Scientist: The target is a bacterial toxin: MKNFKWDEEKNKLLKKERGVSFEEILNSTFWGAEKHKTRKNQIVLLFEHEKYVWVVPCVVDDKFIFLKTMFPSRKYTKMLKSKEGAK

The starting antibody Fv, numbered sequentially along each of its heavy (HC) and light (LC) chains, is: VH: QVQLVQSGAEVKKPGSSVKVSCKASGGSFELYFFSWVRQAPGQGLEYLGWIFHLIDKTKYNEKFKGRVTITADKSTSTAYMELSSLRSEDTAVYYCARGGDEEELGGGGLKYWGQGTMVTVSS VL: DVVMTQSPLSLPVTLGQPASISCRSSQSLQKSDGNNFLYWFQQRPGQSPRRLIYKNSNRDSGVPDRFSGSGSGTDFTLKISRVEAEDVGVYYCMQSYDQPITFGQGTKLEIK

The two are predicted to dock like this:
Amino acid sequence: MKNFKWDEEKNKLLKKERGVSFEEILNSTFWGAEKHKTRKNQIVLLFEHEKYVWVVPCVVDDKFIFLKTMFPSRKYTKMLKSKEGAK
Amino acid sequence: QVQLVQSGAEVKKPGSSVKVSCKASGGSFELYFFSWVRQAPGQGLEYLGWIFHLIDKTKYNEKFKGRVTITADKSTSTAYMELSSLRSEDTAVYYCARGGDEEELGGGGLKYWGQGTMVTVSS
Amino acid sequence: DVVMTQSPLSLPVTLGQPASISCRSSQSLQKSDGNNFLYWFQQRPGQSPRRLIYKNSNRDSGVPDRFSGSGSGTDFTLKISRVEAEDVGVYYCMQSYDQPITFGQGTKLEIK
Repeated sequence: MKNFKWDEEKNKLLKKERGVSFEEILNSTFWGAEKHKTRKNQIVLLFEHEKYVWVVPCVVDDKFIFLKTMFPSRKYTKMLKSKEGAK
Repeated sequence: QVQLVQSGAEVKKPGSSVKVSCKASGGSFELYFFSWVRQAPGQGLEYLGWIFHLIDKTKYNEKFKGRVTITADKSTSTAYMELSSLRSEDTAVYYCARGGDEEELGGGGLKYWGQGTMVTVSS
Repeated sequence: DVVMTQSPLSLPVTLGQPASISCRSSQSLQKSDGNNFLYWFQQRPGQSPRRLIYKNSNRDSGVPDRFSGSGSGTDFTLKISRVEAEDVGVYYCMQSYDQPITFGQGTKLEIK
């Protein structure tokens, strides 16, 4: 089991400025992942939160998943919305 | 070199369960999607579900509704699929598959495949 | 579920001649980034499936350049420019656009 970590001052800033914390995003619906093209231990996690898809860049080692930041993605949110019409 | 090695063939009675293993090498196990696909004799491919072990997420094909469980163990780089309440219709070759390095949205692209595990359910 | 329909289901081909396999989806597989989440697999007799093409047009390494994928949206084609004896097997299209992942019925390629 890996532990999630982040910079708590960054987390507070994200909650204030973007309306979501890392805790909230981790409890949201997992949507997918993208591996970093050149760095083996970096991965982007994708979560659906309140009808948007959020991008969460991470650095991974043997013990921890470090969450760097998060931001909504217009590209992936468009994909989410088009799938809702098909279900 | 990515390699997926599955456990050996099994013969099961109806109503029992089977657990198939898939040992992966050649990559960071937890960073990839692992999927399970089956193929009944003379039939096509049928998707069972996936696991993304980094964050312990799974997704199952609802057709199997509560009968399939997919798990993983990072320490042994092994994915597992368990199918319960077996029926004769579950007789099939069961494959594991791992995603590639490309963008993966929900289960990945099934780039690398295990050799398959024959599960025979007979009365 | 997204239904994937292949045609033909049986494809006898003369060695050295081209072959085409059609795959049609019940909904568009193209996402807003332009990618089509459509994949092609080959299964030789007695073997595991092998991925040939990912995201419609990208050949995996080690796959001969006589294999190519084309199409968009709901209509996709796998082409083999010159069929060789080693190409005998069943070919499947697959979509990963929506859950659950689904496959076409398969197209059995045989040498006449």

Colleague: The structures and binding effects are all predicted rather than measured, and may be mistaken.

Scientist: In the first trial, does HC F33M+E104S bind the target more tightly than the start does?

Colleague: No, far less tightly by prediction, so the start remains the running best. HC Phe33 rests against target Phe30, while methionine finds no lasting partner. HC Ser104 loses glutamate's backbone hydrogen bond to target Ala33, though HC Leu105 gains one. Neither substitution can be blamed alone.

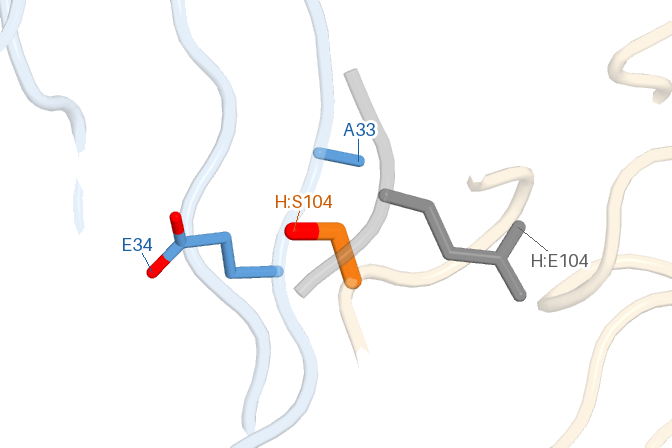
HC E104S is shown by target Ala33 and Glu34, with the old side chain gray, the new one orange and target residues blue. Here and below, any dashes link polar atoms that lie close in one sampled model; the text goes by what most predictions agree on, which may be fewer bonds.

Scientist: Is HC F33V+L54Y worse at binding than the running best?

Colleague: Yes, it is predicted to be far worse. The ring against target Phe30 goes, and bulkier tyrosine replaces a leucine nestled among target Lys2, Ile43, Val60 and Ile65. Either could matter, but the variant cannot be placed reliably.

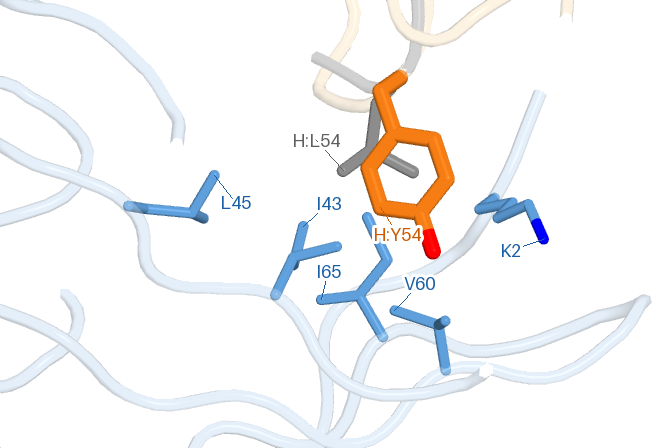
HC L54Y is shown with target Lys2, Ile43, Leu45, Val60 and Ile65.

Scientist: Does HC L105V disrupt association with the target?

Colleague: No, predicted association is essentially unaffected. In CDR-H3, leucine touches target Trp31 and Tyr76, while valine keeps only Trp31. A smaller hydrophobic side chain seems sufficient, but the running best keeps leucine.

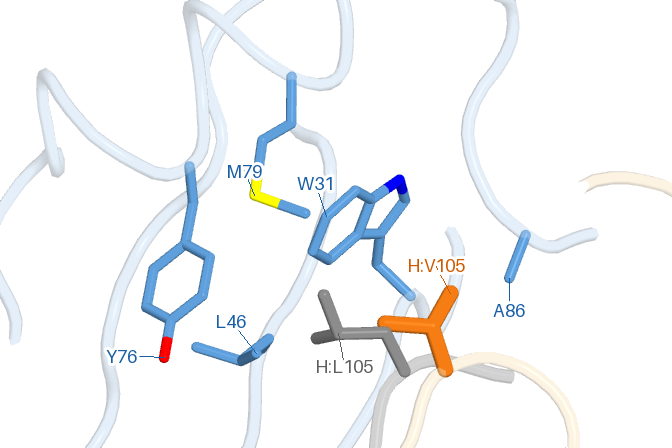
HC L105V is shown near target Trp31, Tyr76 and Met79.

Scientist: Does HC F52A bind more tightly than the running best?

Colleague: No, far less tightly in the model. This CDR-H2 phenylalanine spans target Phe30, Ala33, Ile43 and Leu45, a hydrophobic patch on the strands. Alanine is presumably too small to cover it, and no dependable binding position emerges.

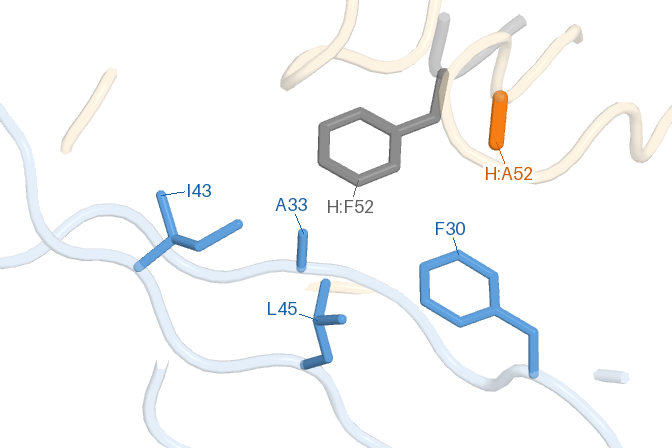
HC F52A is shown with target Phe30, Ala33, Ile43 and Leu45.

Scientist: Is HC F52D+E104S worse at binding?

Colleague: Yes, computed binding is far worse. Aspartate would put a charge against that same hydrophobic patch, which is usually costly. The modelled complex is too uncertain to show new contacts, or what the serine contributes.

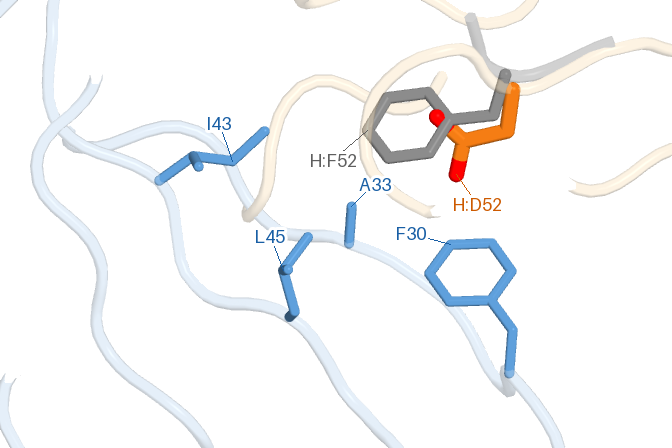
HC F52D is laid onto the earlier design's pose, by target Phe30, Ala33, Ile43 and Leu45.

Scientist: Does HC L105D disrupt association?

Colleague: Yes, association is predicted to weaken. Aspartate loses leucine's contacts with target Trp31 and Tyr76, and neighboring HC Glu103 and Glu104 lose their hydrogen bonds to the target. Since valine is tolerated, a nonpolar side chain probably helps seat this loop.

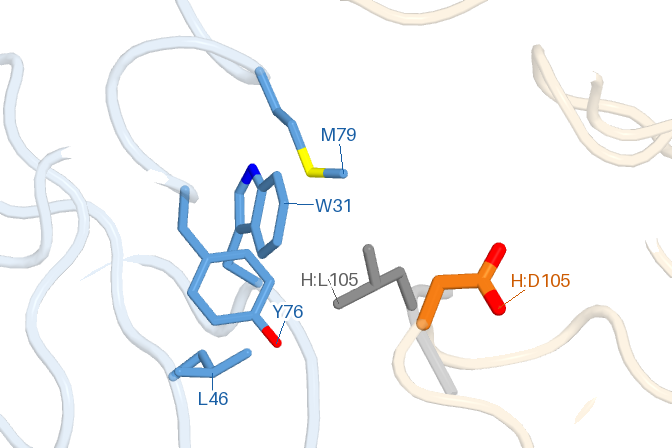
HC L105D is shown near target Trp31, Leu46, Tyr76 and Met79.

Scientist: Does HC Y32A+E103D bind more tightly?

Colleague: No, about as tightly by prediction, so it is not kept. Alanine gives up tyrosine's contact with target Lys35. Aspartate loses glutamate's hydrogen bond to target Tyr76, but also escapes the like charge of target Glu34. HC Asp101 gains a salt bridge to target Lys35, so gains may offset losses.

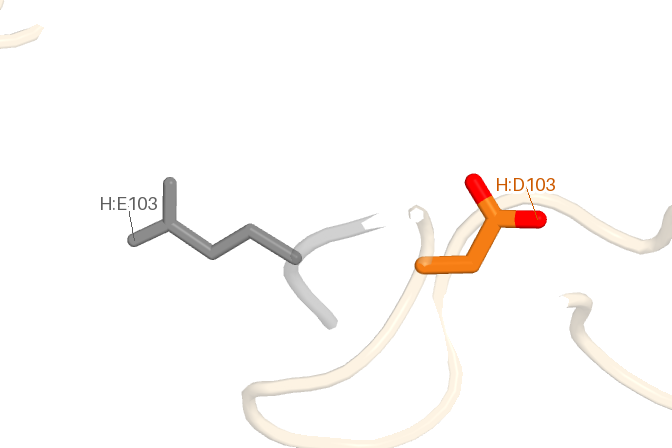
HC E103D is shown with the old binder laid onto the new pose and no target residue close enough to draw.

Scientist: Is HC E103D + LC K31R worse at binding than the running best?

Colleague: No, it is predicted to be better, and both substitutions carry forward. HC Asp103 again avoids target Glu34, now making a backbone hydrogen bond with target Lys35. LC Arg31 lies against target Met79, as lysine does. Reduced repulsion may help, but this trial cannot divide the credit.

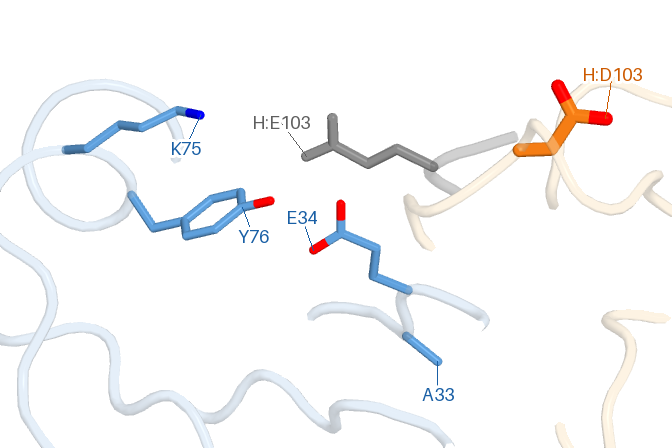
HC E103D is shown with target Ala33, Glu34, Lys75 and Tyr76.

Scientist: Does LC Q27Y disrupt association?

Colleague: No, modelled association is about the same, and glutamine stays. It has no stable target contact, and tyrosine only grazes target Ala86, suggesting that this CDR-L1 position is peripheral.

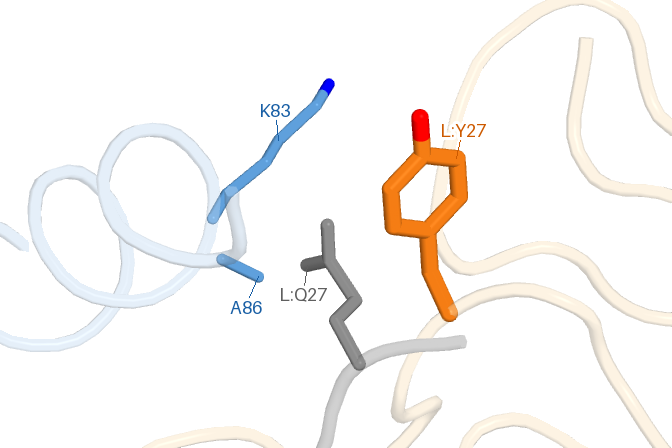
LC Q27Y is shown near target Lys83 and Ala86.

Scientist: Does HC K57F + LC R31E bind more tightly?

Colleague: No, it is expected to bind far less tightly. Yet HC Phe57 still meets target Phe30, and LC Glu31 keeps target Met79 while adding a salt bridge to target Lys83. The backbone bond to target Ala33 passes from HC Glu104 to Leu105. These contacts do not explain the drop.

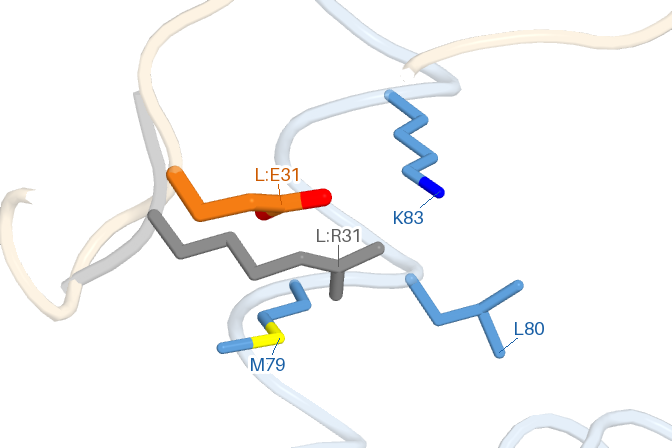
LC R31E is shown with target Met79, Leu80 and Lys83.

Scientist: Is HC E30W+K59E worse at binding?

Colleague: Yes, it is worse by prediction. Tryptophan trades a salt bridge with target Lys2 for contact with target Asn3, Val60, Lys63 and Ile65. HC Glu59 loses lysine's faint touch on target Lys87. The lost bridge may outweigh the new packing, though the charge reversal could also contribute.

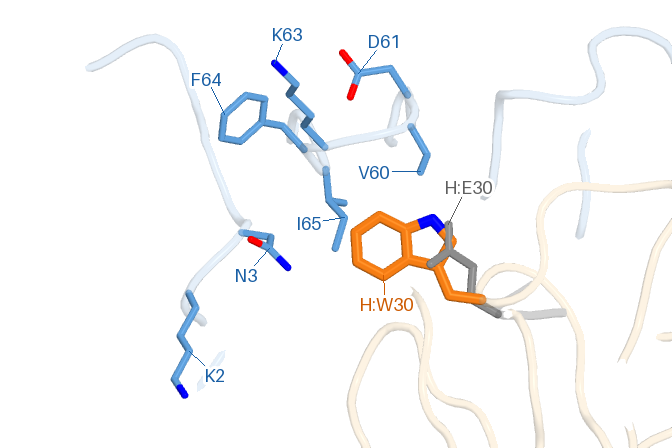
HC E30W is shown near target Lys2, Asn3, Val60, Lys63 and Ile65.

Scientist: Does HC W50F disrupt association?

Colleague: No, computed association is about unchanged, and tryptophan stays. It presses on target Phe30, which the smaller ring only brushes. Other HC residues surround that target side chain, and hydrogen bonds appear elsewhere, perhaps cushioning the loss.

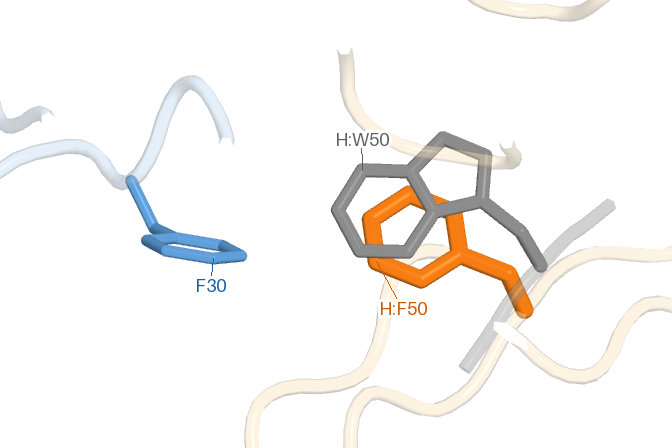
HC W50F is shown beside target Phe30.

Scientist: Does HC Y32H+L105Q bind more tightly?

Colleague: No, less tightly in the model. Histidine scarcely reaches tyrosine's partner, target Lys35, and glutamine loses the contact leucine makes with target Leu80 in the running best. That fits a nonpolar preference at HC 105, though histidine may share the blame.

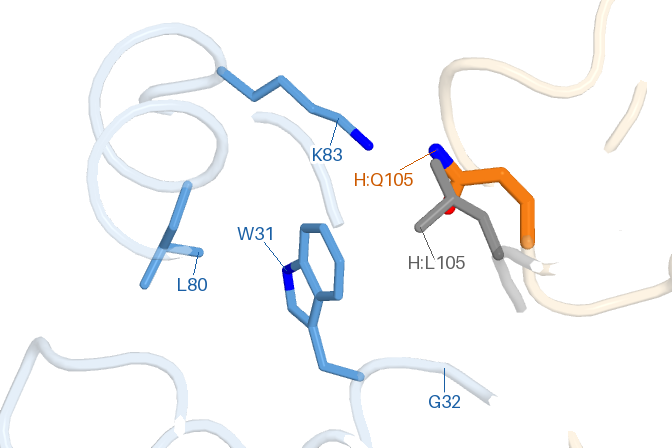
HC L105Q is shown with target Trp31, Gly32, Leu80 and Lys83.

Scientist: Is HC I55M worse at binding?

Colleague: Yes, predicted binding is worse. Methionine keeps isoleucine's contacts with target Phe4 and Phe30 and adds target Leu45 and Phe47. However, HC Trp50 leaves target Phe30, and HC Glu104 loses its backbone bond to target Ala33. The stiffer, branched isoleucine may suit the surrounding packing better.

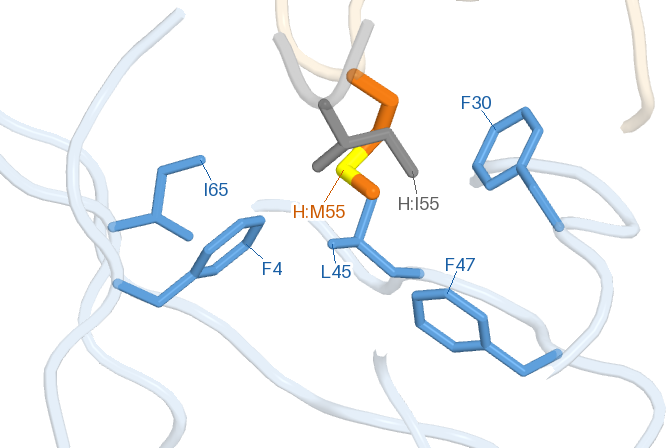
HC I55M is shown near target Phe4, Phe30, Leu45 and Phe47.

Scientist: Does HC F33P disrupt association?

Colleague: Yes, severely, by prediction. Proline loses the ring's contacts with target Phe30 and Gly32, and the binder shifts, parting HC Trp50 from target Phe30 and HC Ile55 from target Phe4. Both the missing ring and proline's constrained backbone could be responsible.

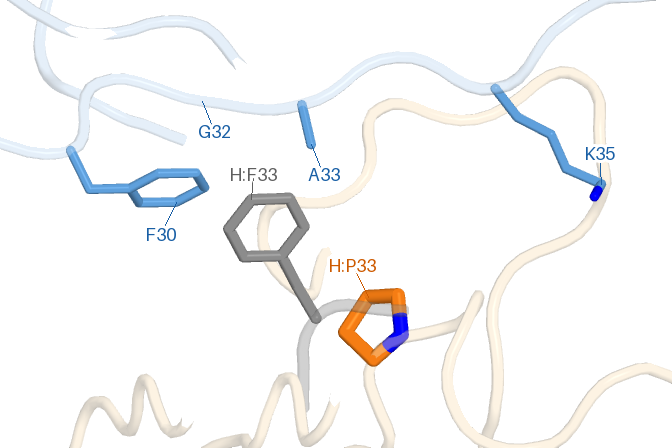
HC F33P is shown with target Phe30, Gly32, Ala33 and Lys35.

Scientist: Does HC K59Y bind more tightly than the running best?

Colleague: Yes, it is predicted to, and it becomes the running best. Lysine only skims target Lys87, and tyrosine holds no persistent contact, while LC Arg31 gains a hydrogen bond to the backbone of target Leu80. Removing a positive charge near a target lysine may help, but the contacts leave the cause unclear.

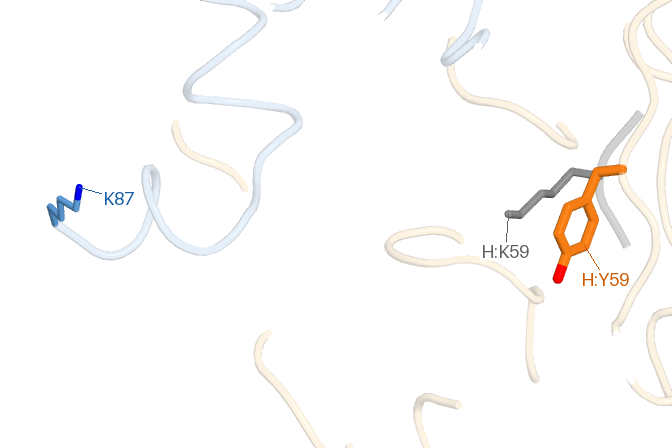
HC K59Y is shown near target Lys87.

Scientist: Is HC E104S + LC R31D worse at binding?

Colleague: No, it is computed to be better, and both substitutions are kept. LC Asp31 exchanges arginine's contacts with target Met79 and Leu80 for a salt bridge to Lys75 on the target helix. HC Ser104 loses the backbone bond to target Ala33 but touches target Glu34 without bringing a like charge. Either could help. The earlier poor variants containing this serine also lack HC Phe33 or Phe52, which may explain the difference.

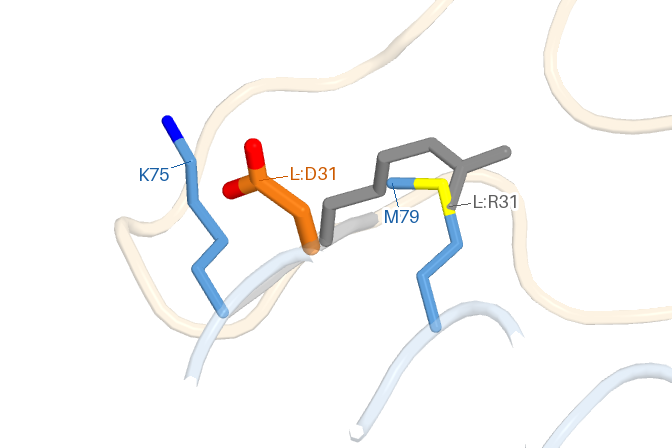
LC R31D is shown by target Lys75 and Met79, with the old binder laid onto the new pose.

Scientist: Does HC F52H+I55P disrupt association?

Colleague: Yes, modelled association is far weaker. Histidine keeps target Phe30 but loses target Ala33, Ile43 and Leu45. Proline also keeps target Phe30, swapping target Phe4 for Phe47. A more polar ring and a constrained backbone probably spoil CDR-H2's fit, though their effects cannot be separated.

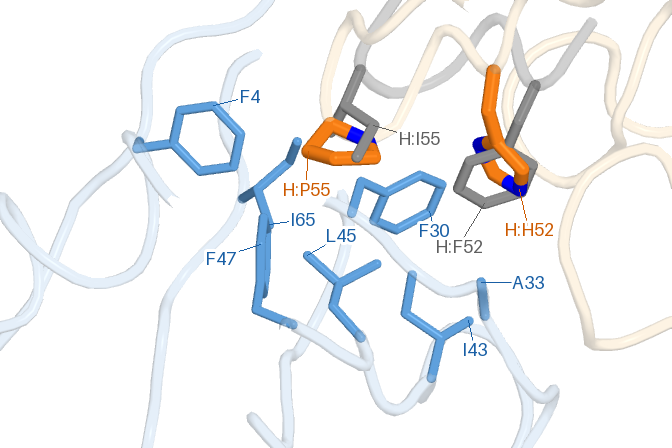
HC F52H+I55P is shown near target Phe4, Phe30, Ala33, Ile43, Leu45 and Phe47.

Scientist: Which design is best overall?

Colleague: Relative to the start, it carries HC K59Y+E103D+E104S + LC K31D. It is predicted to bind far better, with a confidently modelled interface: VH: QVQLVQSGAEVKKPGSSVKVSCKASGGSFELYFFSWVRQAPGQGLEYLGWIFHLIDKTYYNEKFKGRVTITADKSTSTAYMELSSLRSEDTAVYYCARGGDEDSLGGGGLKYWGQGTMVTVSS VL: DVVMTQSPLSLPVTLGQPASISCRSSQSLQDSDGNNFLYWFQQRPGQSPRRLIYKNSNRDSGVPDRFSGSGSGTDFTLKISRVEAEDVGVYYCMQSYDQPITFGQGTKLEIK

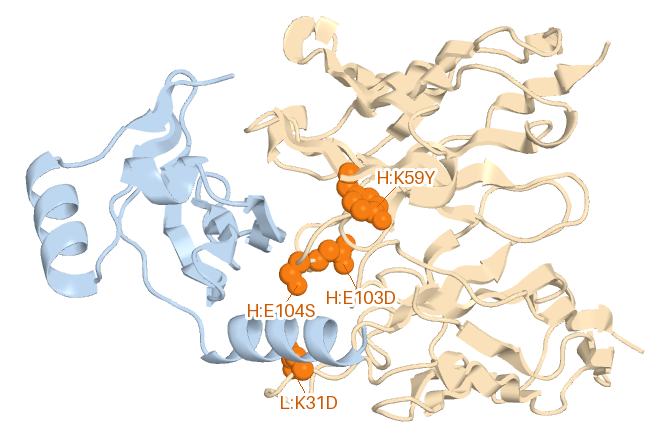
The whole final complex is shown with the target pale blue, the binder pale orange and side chains that differ from the start as orange spheres.

Scientist: What does this target want from a binder?

Colleague: The predictions favor hydrophobic cover for target Phe30 and the nearby strands: phenylalanines at HC 33 and 52 and isoleucine at HC 55, with HC Leu54 alongside. HC 50 accepts tryptophan or phenylalanine, and HC 105 leucine or valine.

Around that core, they favor acidic partners for target lysines: HC Glu30 for Lys2, HC Asp101 for Lys35, LC Asp31 and Asp33 for Lys75, and LC Asp98 for Lys83. They also favor tyrosine at HC 59 and shorter side chains at HC 103 and 104, near target Glu34. The charge pairings and shorter side chains rest on modelled contacts and paired substitutions, so they are less certain.

They argue against shrinking the core phenylalanines, putting charge or proline into the core, or making HC 105 polar. Extra contacts alone do not ensure better predicted binding.